Scientist: The target is the iron donor protein CyaY from Alphaproteobacteria: MHISKRAEIEINKIFDWCEENDFDDVDIHGQELVLNNAKGTYQINYHGVTQQIWVSTPVTGAHHFEYMDGDWVSTRDKDKRLWALIEDELSL

The starting binder is a nanobody: QVQLVESGGGLVQAGDSLRLSCAASGRITDDFSMGWFRQAPGKERERVASIRGDDGRTDYADSVKGRFTISRDNAKRTLYLQMNTLKPEDTAVYYCAASDPFFTEYWGQGTQVTVSS

Computed backbone of the complex, before any changes:
């Protein structure tokens, strides 16, 4: 499976998770997810030139994840995973 | 608008070196990410190497690590790929790519690299 399709699938899973958890200001367009809440704007995009998922949060800033061995792993901290960031920053 | 033009391709022998250049023009700034991709006949285009615009991190495909070096000269708006110890499997059309901070992608027309045994 091409990496851009893996990223799109993952971003759609994050969108579904947001819908299941009643986030009311979340939009998805292709390979981009935008969520707004009281803290500000969150963006999750696939970046084709680097083949990474880029996450921007109003709290912790920029994060970059590459696909390694079946998971999306932070390029700056190999112990940090995409879903851990999402669940931690968006937990109520 | 951004334009990318690759140069430096050609026919070489296995073990040789080549340096590819990509001249960028238009509304390009140092915070763009840039990369080299390649496509052999009948295969999907693959990332060879990239430089991230926000932090300057370079990333390489496993097949070229230790042999290829990506670099950029922001003053000249030029991206380079130094290709050492070339192998026949490196034969492909090589493309320069760039992305702005808003994820708009720009691609060059490509330059052919052919490595004979």
């Amino acid at each position: 499976m091409h990496i851009s399709k893996r990223a799109e699938i993952e971003i759609n899973k994050i969108f579904d998770w947001c819908e299941e958890n009643d986030f009311d200001d979340v939009d998805i367009h292709g390979q981009e997810l935008v969520l707004n809440n009281a803290k500000g704007t969150y963006q999750i995009n696939y970046h084709g030139v680097t083949q990474q998922i880029w996450v921007s949060t109003p709290v912790t800033g920029a994060h970059h994840f590459e696909y390694m061995d079946g998971d999306w792993v932070s390029t700056r901290d190999k112990d940090k995973r995409l879903w851990a960031l999402i669940e931690d920053e968006l937990s109520l | 608008q951004v334009q990318l033009v690759e140069s430096g391709g050609g026919l070489v022998q296995a073990g040789d070196s080549l340096r590819l250049s990509c001249a960028a023009s238009g509304r390009i700034t140092d915070d763009f990410s840039m990369g080299w991709f390649r496509q052999a006949p009948g295969k999907e285009r693959e990332r060879v190497a990239s430089i991230r615009g926000d932090d300057g991190r370079t990333d390489y495909a496993d097949s070229v690590k230790g042999r290829f070096t990506i670099s950029r000269d922001n003053a000249k708006r030029t991206l380079y790929l130094q290709m050492n110890t070339l192998k026949p499997e490196d034969t492909a059309v090589y493309y320069c790519a760039a992305s702005d901070p808003f994820f708009t992608e720009y691609w060059g027309q490509g330059t052919q690299v052919t490595v004979s045994s």

How does it sit?

Colleague: The structures and outcomes here are computed, so they are plausible but unmeasured. Numbering runs sequentially along each chain, not by an antibody scheme.

In the binder's CDR3, F103 rests against target N45, Y46, H47 and W54. Binder F37 and S99 meet target V49, while binder R47 and S50 meet target T50. In CDR2, D54 and D55 form salt bridges with target R76, and R52 lies near that same arginine.

Scientist: Does R57F/D59T favour or disfavour binding?

Colleague: It is predicted to favour binding, and becomes the baseline. In CDR2, F57 keeps the arginine's packing against target T75 but loses its backbone hydrogen bond. D59 hydrogen-bonded to target Q52 but sat near the like-charged E66; neutral T59 only grazes them. Elsewhere, binder S99 gains a hydrogen bond to target H47, while binder R47 and D54 lose theirs to target T50 and H64. Relieving repulsion may help, but neither edit can be credited alone.

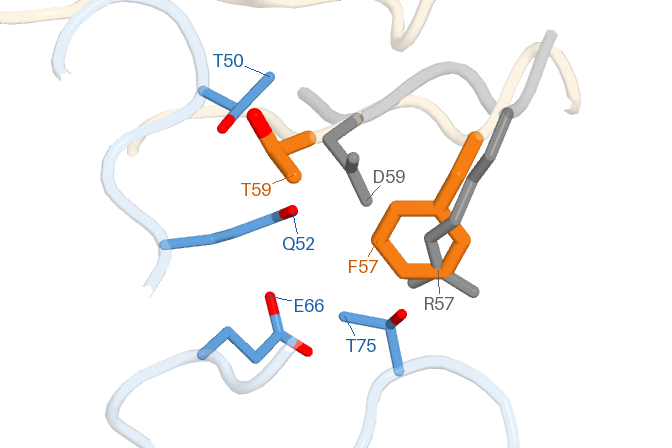
R57F/D59T beside target T50, Q52, E66 and T75, with old side chains gray, new ones orange and target residues blue. Throughout, dashed lines are the polar contacts of just the one model drawn; the text goes by what most predictions agree on, which may be fewer bonds.

Scientist: What is the expected outcome of F57W?

Colleague: Predicted binding is about unchanged, so F57 stays. Both rings pack against target T75, suggesting that extra size adds little. Among other shifts, binder D54 loses its salt bridge to target R76, while binder D55 gains packing there.

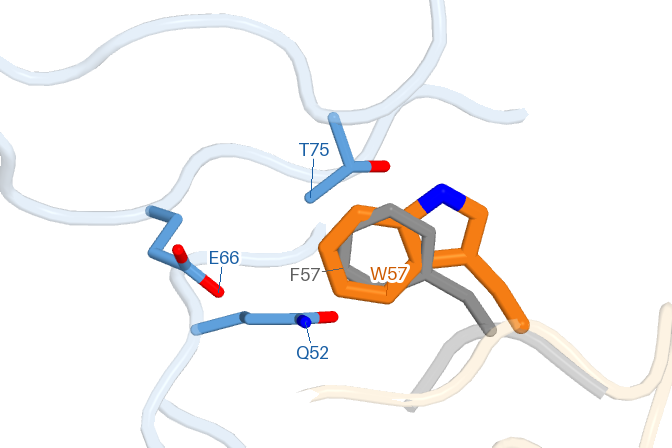
F57W with target Q52, E66 and T75.

Scientist: How does D54N/F103M alter the interaction?

Colleague: It is predicted to be greatly diminished, and the model cannot place the binder reliably. Asparagine removes the charge that paired with target R76, and flexible methionine replaces the ring lying against target N45, Y46, H47 and W54. Either could be responsible.

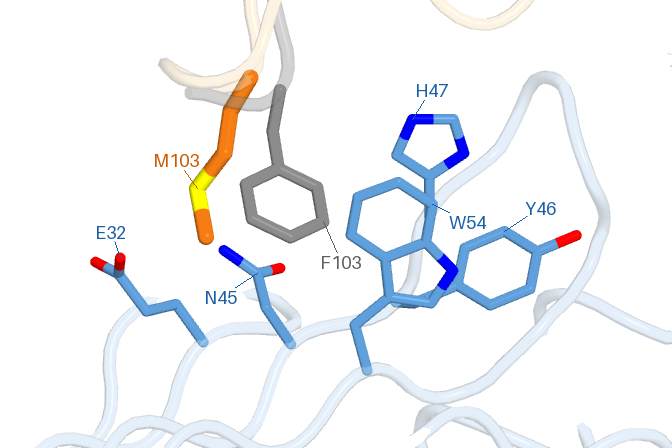
F103M, laid onto the baseline's pose, with target E32, N45, Y46, H47 and W54.

Scientist: Would F103W be a gain or a loss?

Colleague: A predicted loss. Tryptophan reaches the same target residues as phenylalanine, so the contacts don't explain it. The larger ring may simply fit less comfortably.

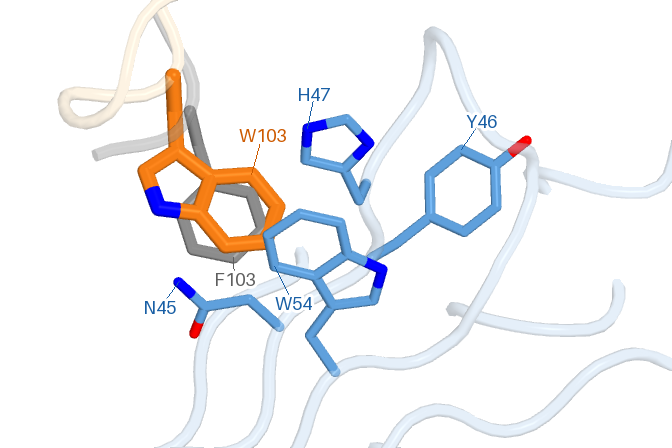
F103W with target N45, Y46, H47 and W54.

Scientist: Does G35R/S50Q favour binding or disfavour it?

Colleague: It strongly disfavours binding in the model, leaving no dependable pose. G35 in CDR1 and S50 in CDR2 are small residues that skim target V49, with S50 also near target T50. Longer side chains may crowd that loop, though the two effects can't be separated.

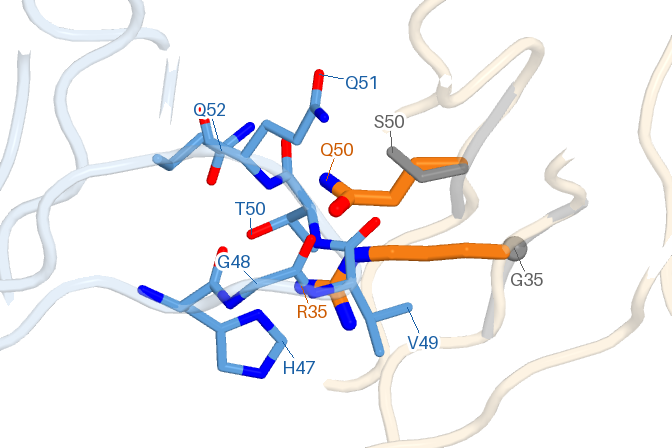
G35R/S50Q, laid onto the baseline's pose, with target H47, G48, V49, T50, Q51 and Q52.

Scientist: What should we expect from D54Y?

Colleague: Binding is predicted to be much weaker, with the binder's placement uncertain. A bulky, neutral tyrosine cannot reproduce the aspartate's salt bridge to target R76.

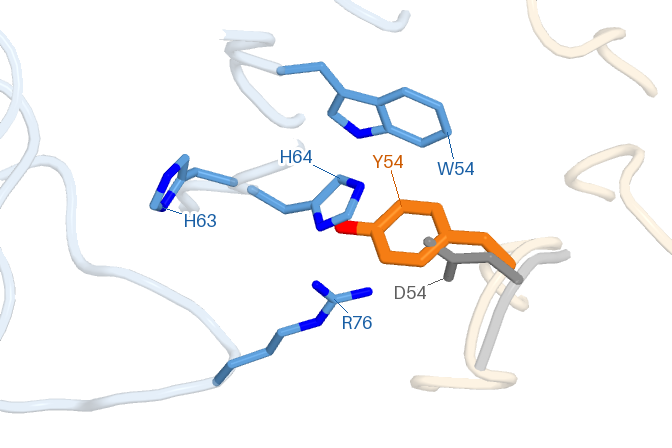
D54Y, laid onto the baseline's pose, with target W54, H63, H64 and R76.

Scientist: What does M34V/F103I do to the interaction?

Colleague: It diminishes the modelled interaction. Binder position 34, in CDR1, only brushes target V49 either way. I103 keeps target H47 but loses N45, Y46 and W54, and new hydrogen bonds from binder R47 and E105 to the target backbone don't compensate. The missing ring is the likelier cause, although it isn't isolated.

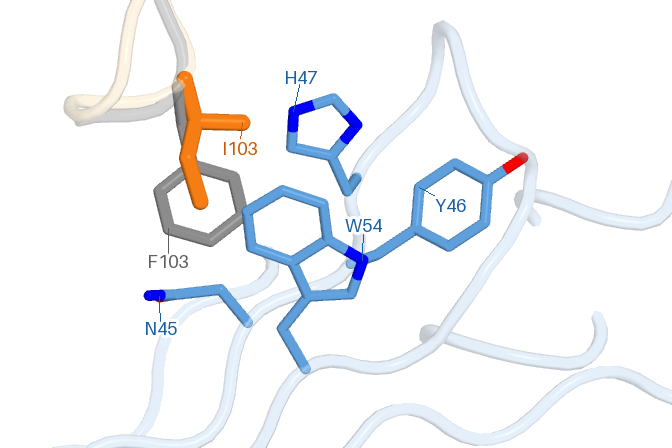
F103I with target N45, Y46, H47 and W54.

Scientist: Is D54V a gain or a loss?

Colleague: A large predicted loss. Valine gives up the salt bridge to target R76 and makes only glancing contact with target H64. It is far smaller than tyrosine, so bulk alone seems not to be the trouble.

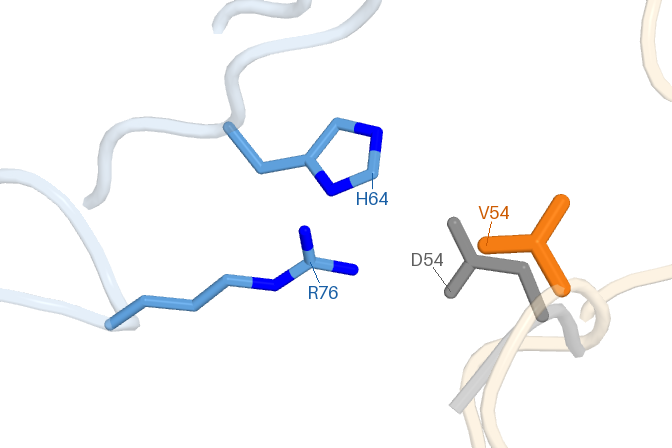
D54V with target H64 and R76.

Scientist: Is binding favoured or disfavoured by E105L?

Colleague: Disfavoured, according to the prediction. This CDR3 glutamate lightly touches target G48 and V49, and leucine just reaches V49. Binder S50 gains packing on V49, but binder S99 loses its hydrogen bond to target H47. These small shifts offer no clear explanation.

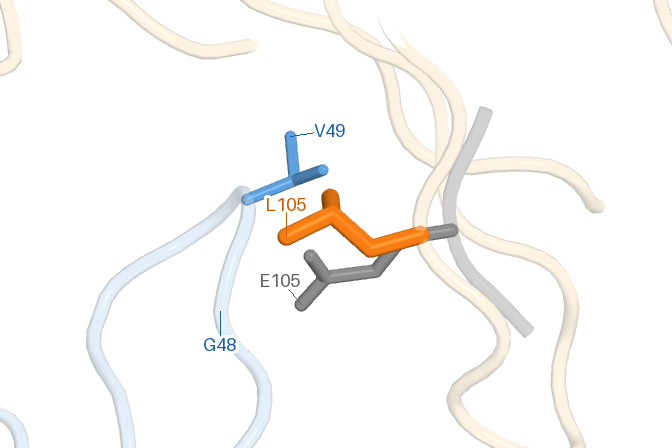
E105L with target G48 and V49.

Scientist: What outcome is expected for D55W?

Colleague: Binding is expected to fall sharply, with no trustworthy pose. Binder D55 supplies the other salt bridge to target R76. Tryptophan removes that charge and adds bulk, and either might matter.

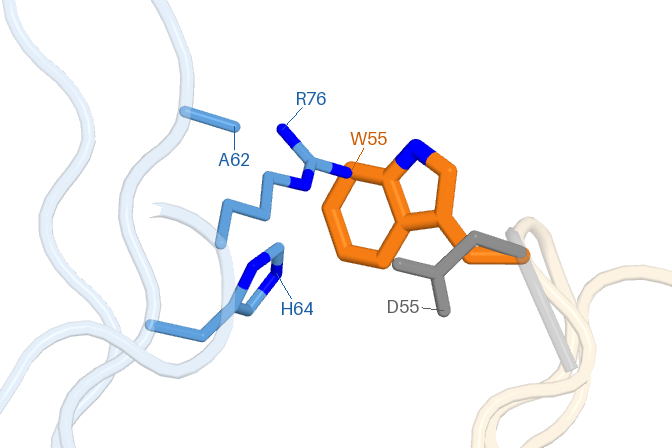
D55W, laid onto the baseline's pose, with target A62, H64 and R76.

Scientist: How does S33R/R52S change the interaction?

Colleague: The computed interaction is greatly diminished, and no pose is convincing. S33, in CDR1, sits lightly against target H47, V49, T50 and W54, where arginine may not fit. Binder R52 hydrogen-bonded to target Q52 and T75 and packed against W54 and H64, contacts serine is probably too short to keep. This design can't apportion the damage.

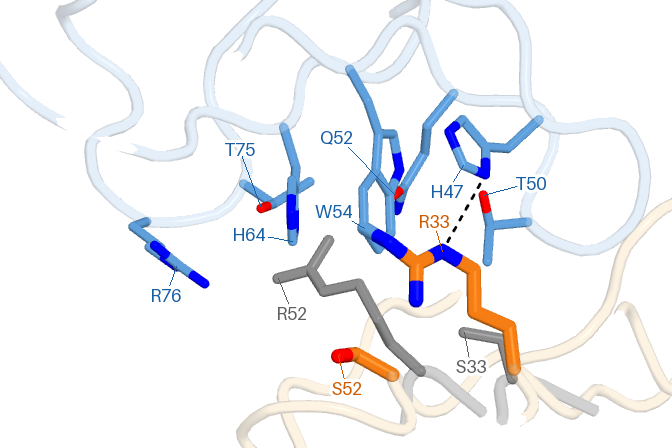
S33R/R52S with target H47, T50, Q52, W54, H64, T75 and R76.

Scientist: Would D55H/F103L be a gain or a loss?

Colleague: A large loss is predicted, and the binder's position is unresolved. Histidine removes an acid from beside target R76, while leucine lacks the flat face that met target H47 and W54. Both could contribute.

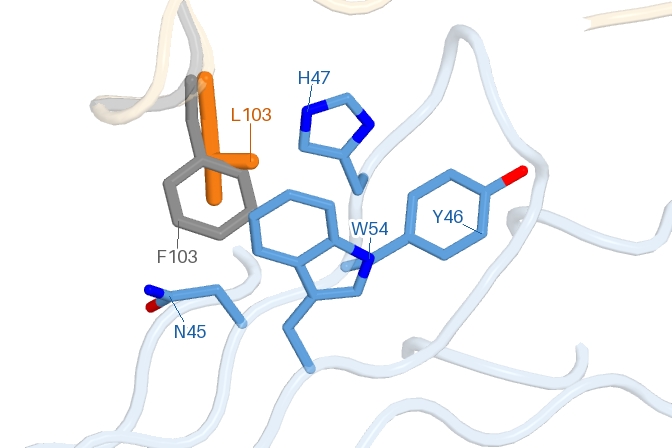
F103L with target N45, Y46, H47 and W54.

Scientist: Does A98F favour or disfavour binding?

Colleague: It is predicted to do neither, so A98 stays. Either side chain at this CDR3 position scarcely meets target V49, so the ring adds little contact. Binder R47 regains its hydrogen bond to the target T50 backbone without evident benefit.

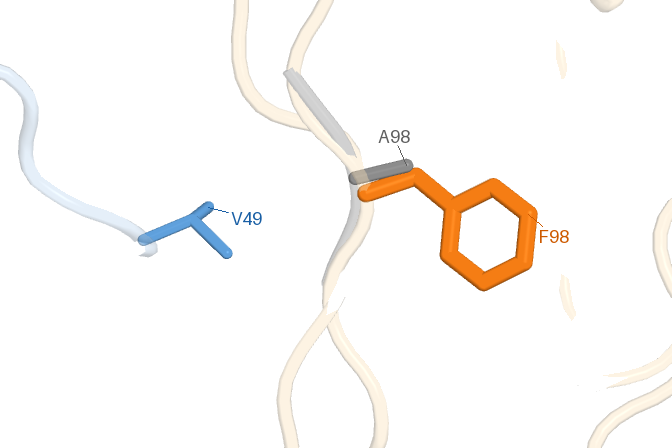
A98F with target V49.

Scientist: What is the likely outcome of D54S?

Colleague: The model predicts much weaker binding, without a reliable pose. Serine is small and polar, yet fares badly like tyrosine and valine. All lack the charge that faces target R76. Since F57W lost this salt bridge harmlessly, the aspartate may also act through overall charge or loop shape.

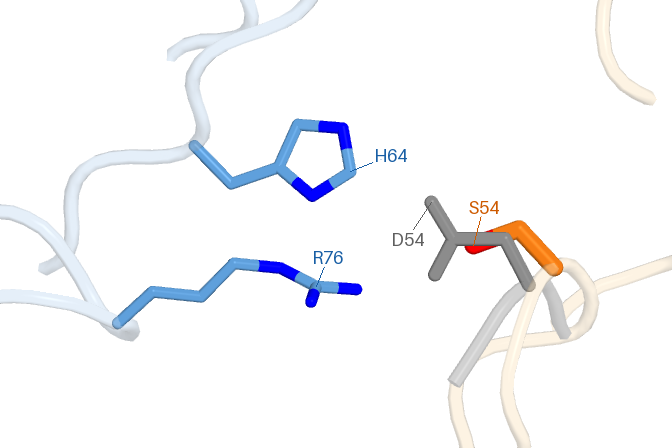
D54S with target H64 and R76.

Scientist: How does S33K affect the interaction?

Colleague: It is expected to diminish it greatly, leaving the pose in doubt. A long, positive side chain probably suits the space beside target H47, V49, T50 and W54 poorly. That suggests S33R alone could account for the earlier double edit's result.

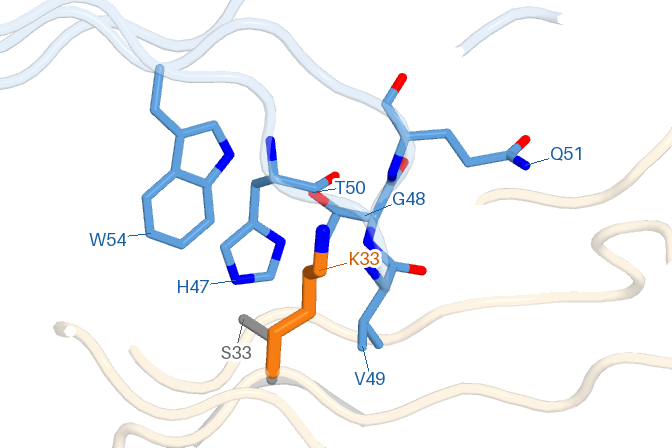
S33K, laid onto the baseline's pose, with target H47, G48, V49, T50, Q51 and W54.

Scientist: Would R52D be a gain or a loss?

Colleague: A predicted gain, and it becomes the baseline. The binder's arginine sat near the like-charged target R76, whereas aspartate forms a salt bridge with it. D52 also hydrogen-bonds to target H64 and keeps the packing against target W54, though the bonds to target Q52 and T75 go.

In the framework, binder F37 gains contact with target Q51, and binder R47 packs against and hydrogen-bonds to target T50. Binder S99 loses its bond to target H47. Turning repulsion into attraction is the most plausible reason for the gain.

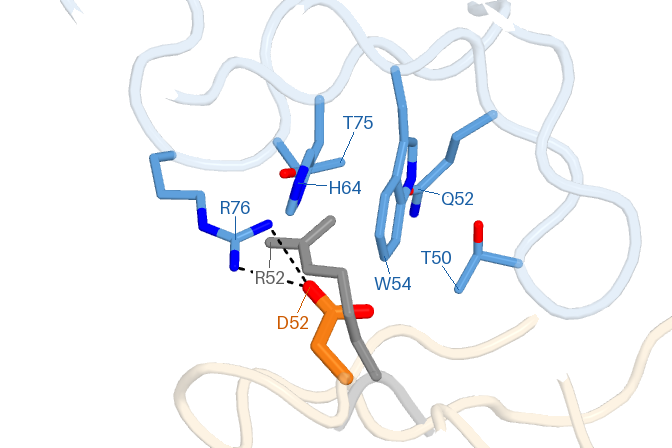
R52D with target T50, Q52, W54, H64, T75 and R76.

Scientist: Does T59I favour or disfavour binding?

Colleague: It disfavours binding in the model. Binder T59 now packs against target T75, and isoleucine adds contact with target E66, which also gains a salt bridge from binder R47. But R47 loses its packing on target T50, and binder S50 and D52 lose hydrogen bonds to target V49 and H64. The larger side chain may shift the binder away from better contacts.

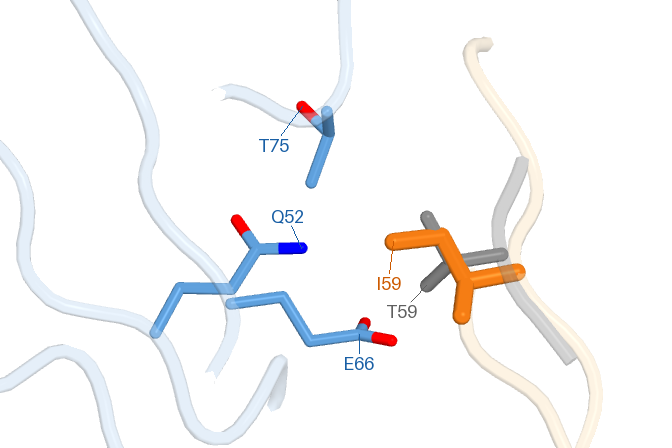
T59I with target Q52, E66 and T75.

Scientist: Which design is best overall?

Colleague: The one carrying R52D/R57F/D59T, which has a confidently modelled interface and is predicted to bind far better than the start: QVQLVESGGGLVQAGDSLRLSCAASGRITDDFSMGWFRQAPGKERERVASIDGDDGFTTYADSVKGRFTISRDNAKRTLYLQMNTLKPEDTAVYYCAASDPFFTEYWGQGTQVTVSS

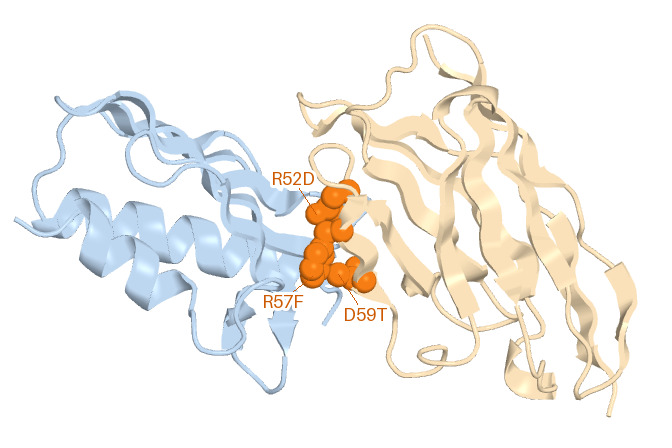
The final complex, with the target pale blue, the binder pale orange and side chains that differ from the start as orange spheres.

Scientist: So what does this target want from a binder?

Colleague: The predictions favour acidic side chains around target R76. Binder D52 and D55 make the final salt bridges. D54 no longer makes one, but is worth keeping, since every replacement fared badly while R52 was present.

They also favour phenylalanine at binder 103, against target N45, Y46, H47 and W54. Beside target T75, either phenylalanine or tryptophan serves at binder 57, and threonine does better than isoleucine at 59. Binder F37, R47, S50, S99 and E105 hold the target stretch from G48 to Q51.

The predictions argue against positive charge at binder 52, long basic side chains at 33, enlarging 35 and 50 together, and leucine at 105. Extra bulk brings no predicted benefit at 57 or 98, and matching the charge of target R76 appears more useful than adding hydrophobic surface.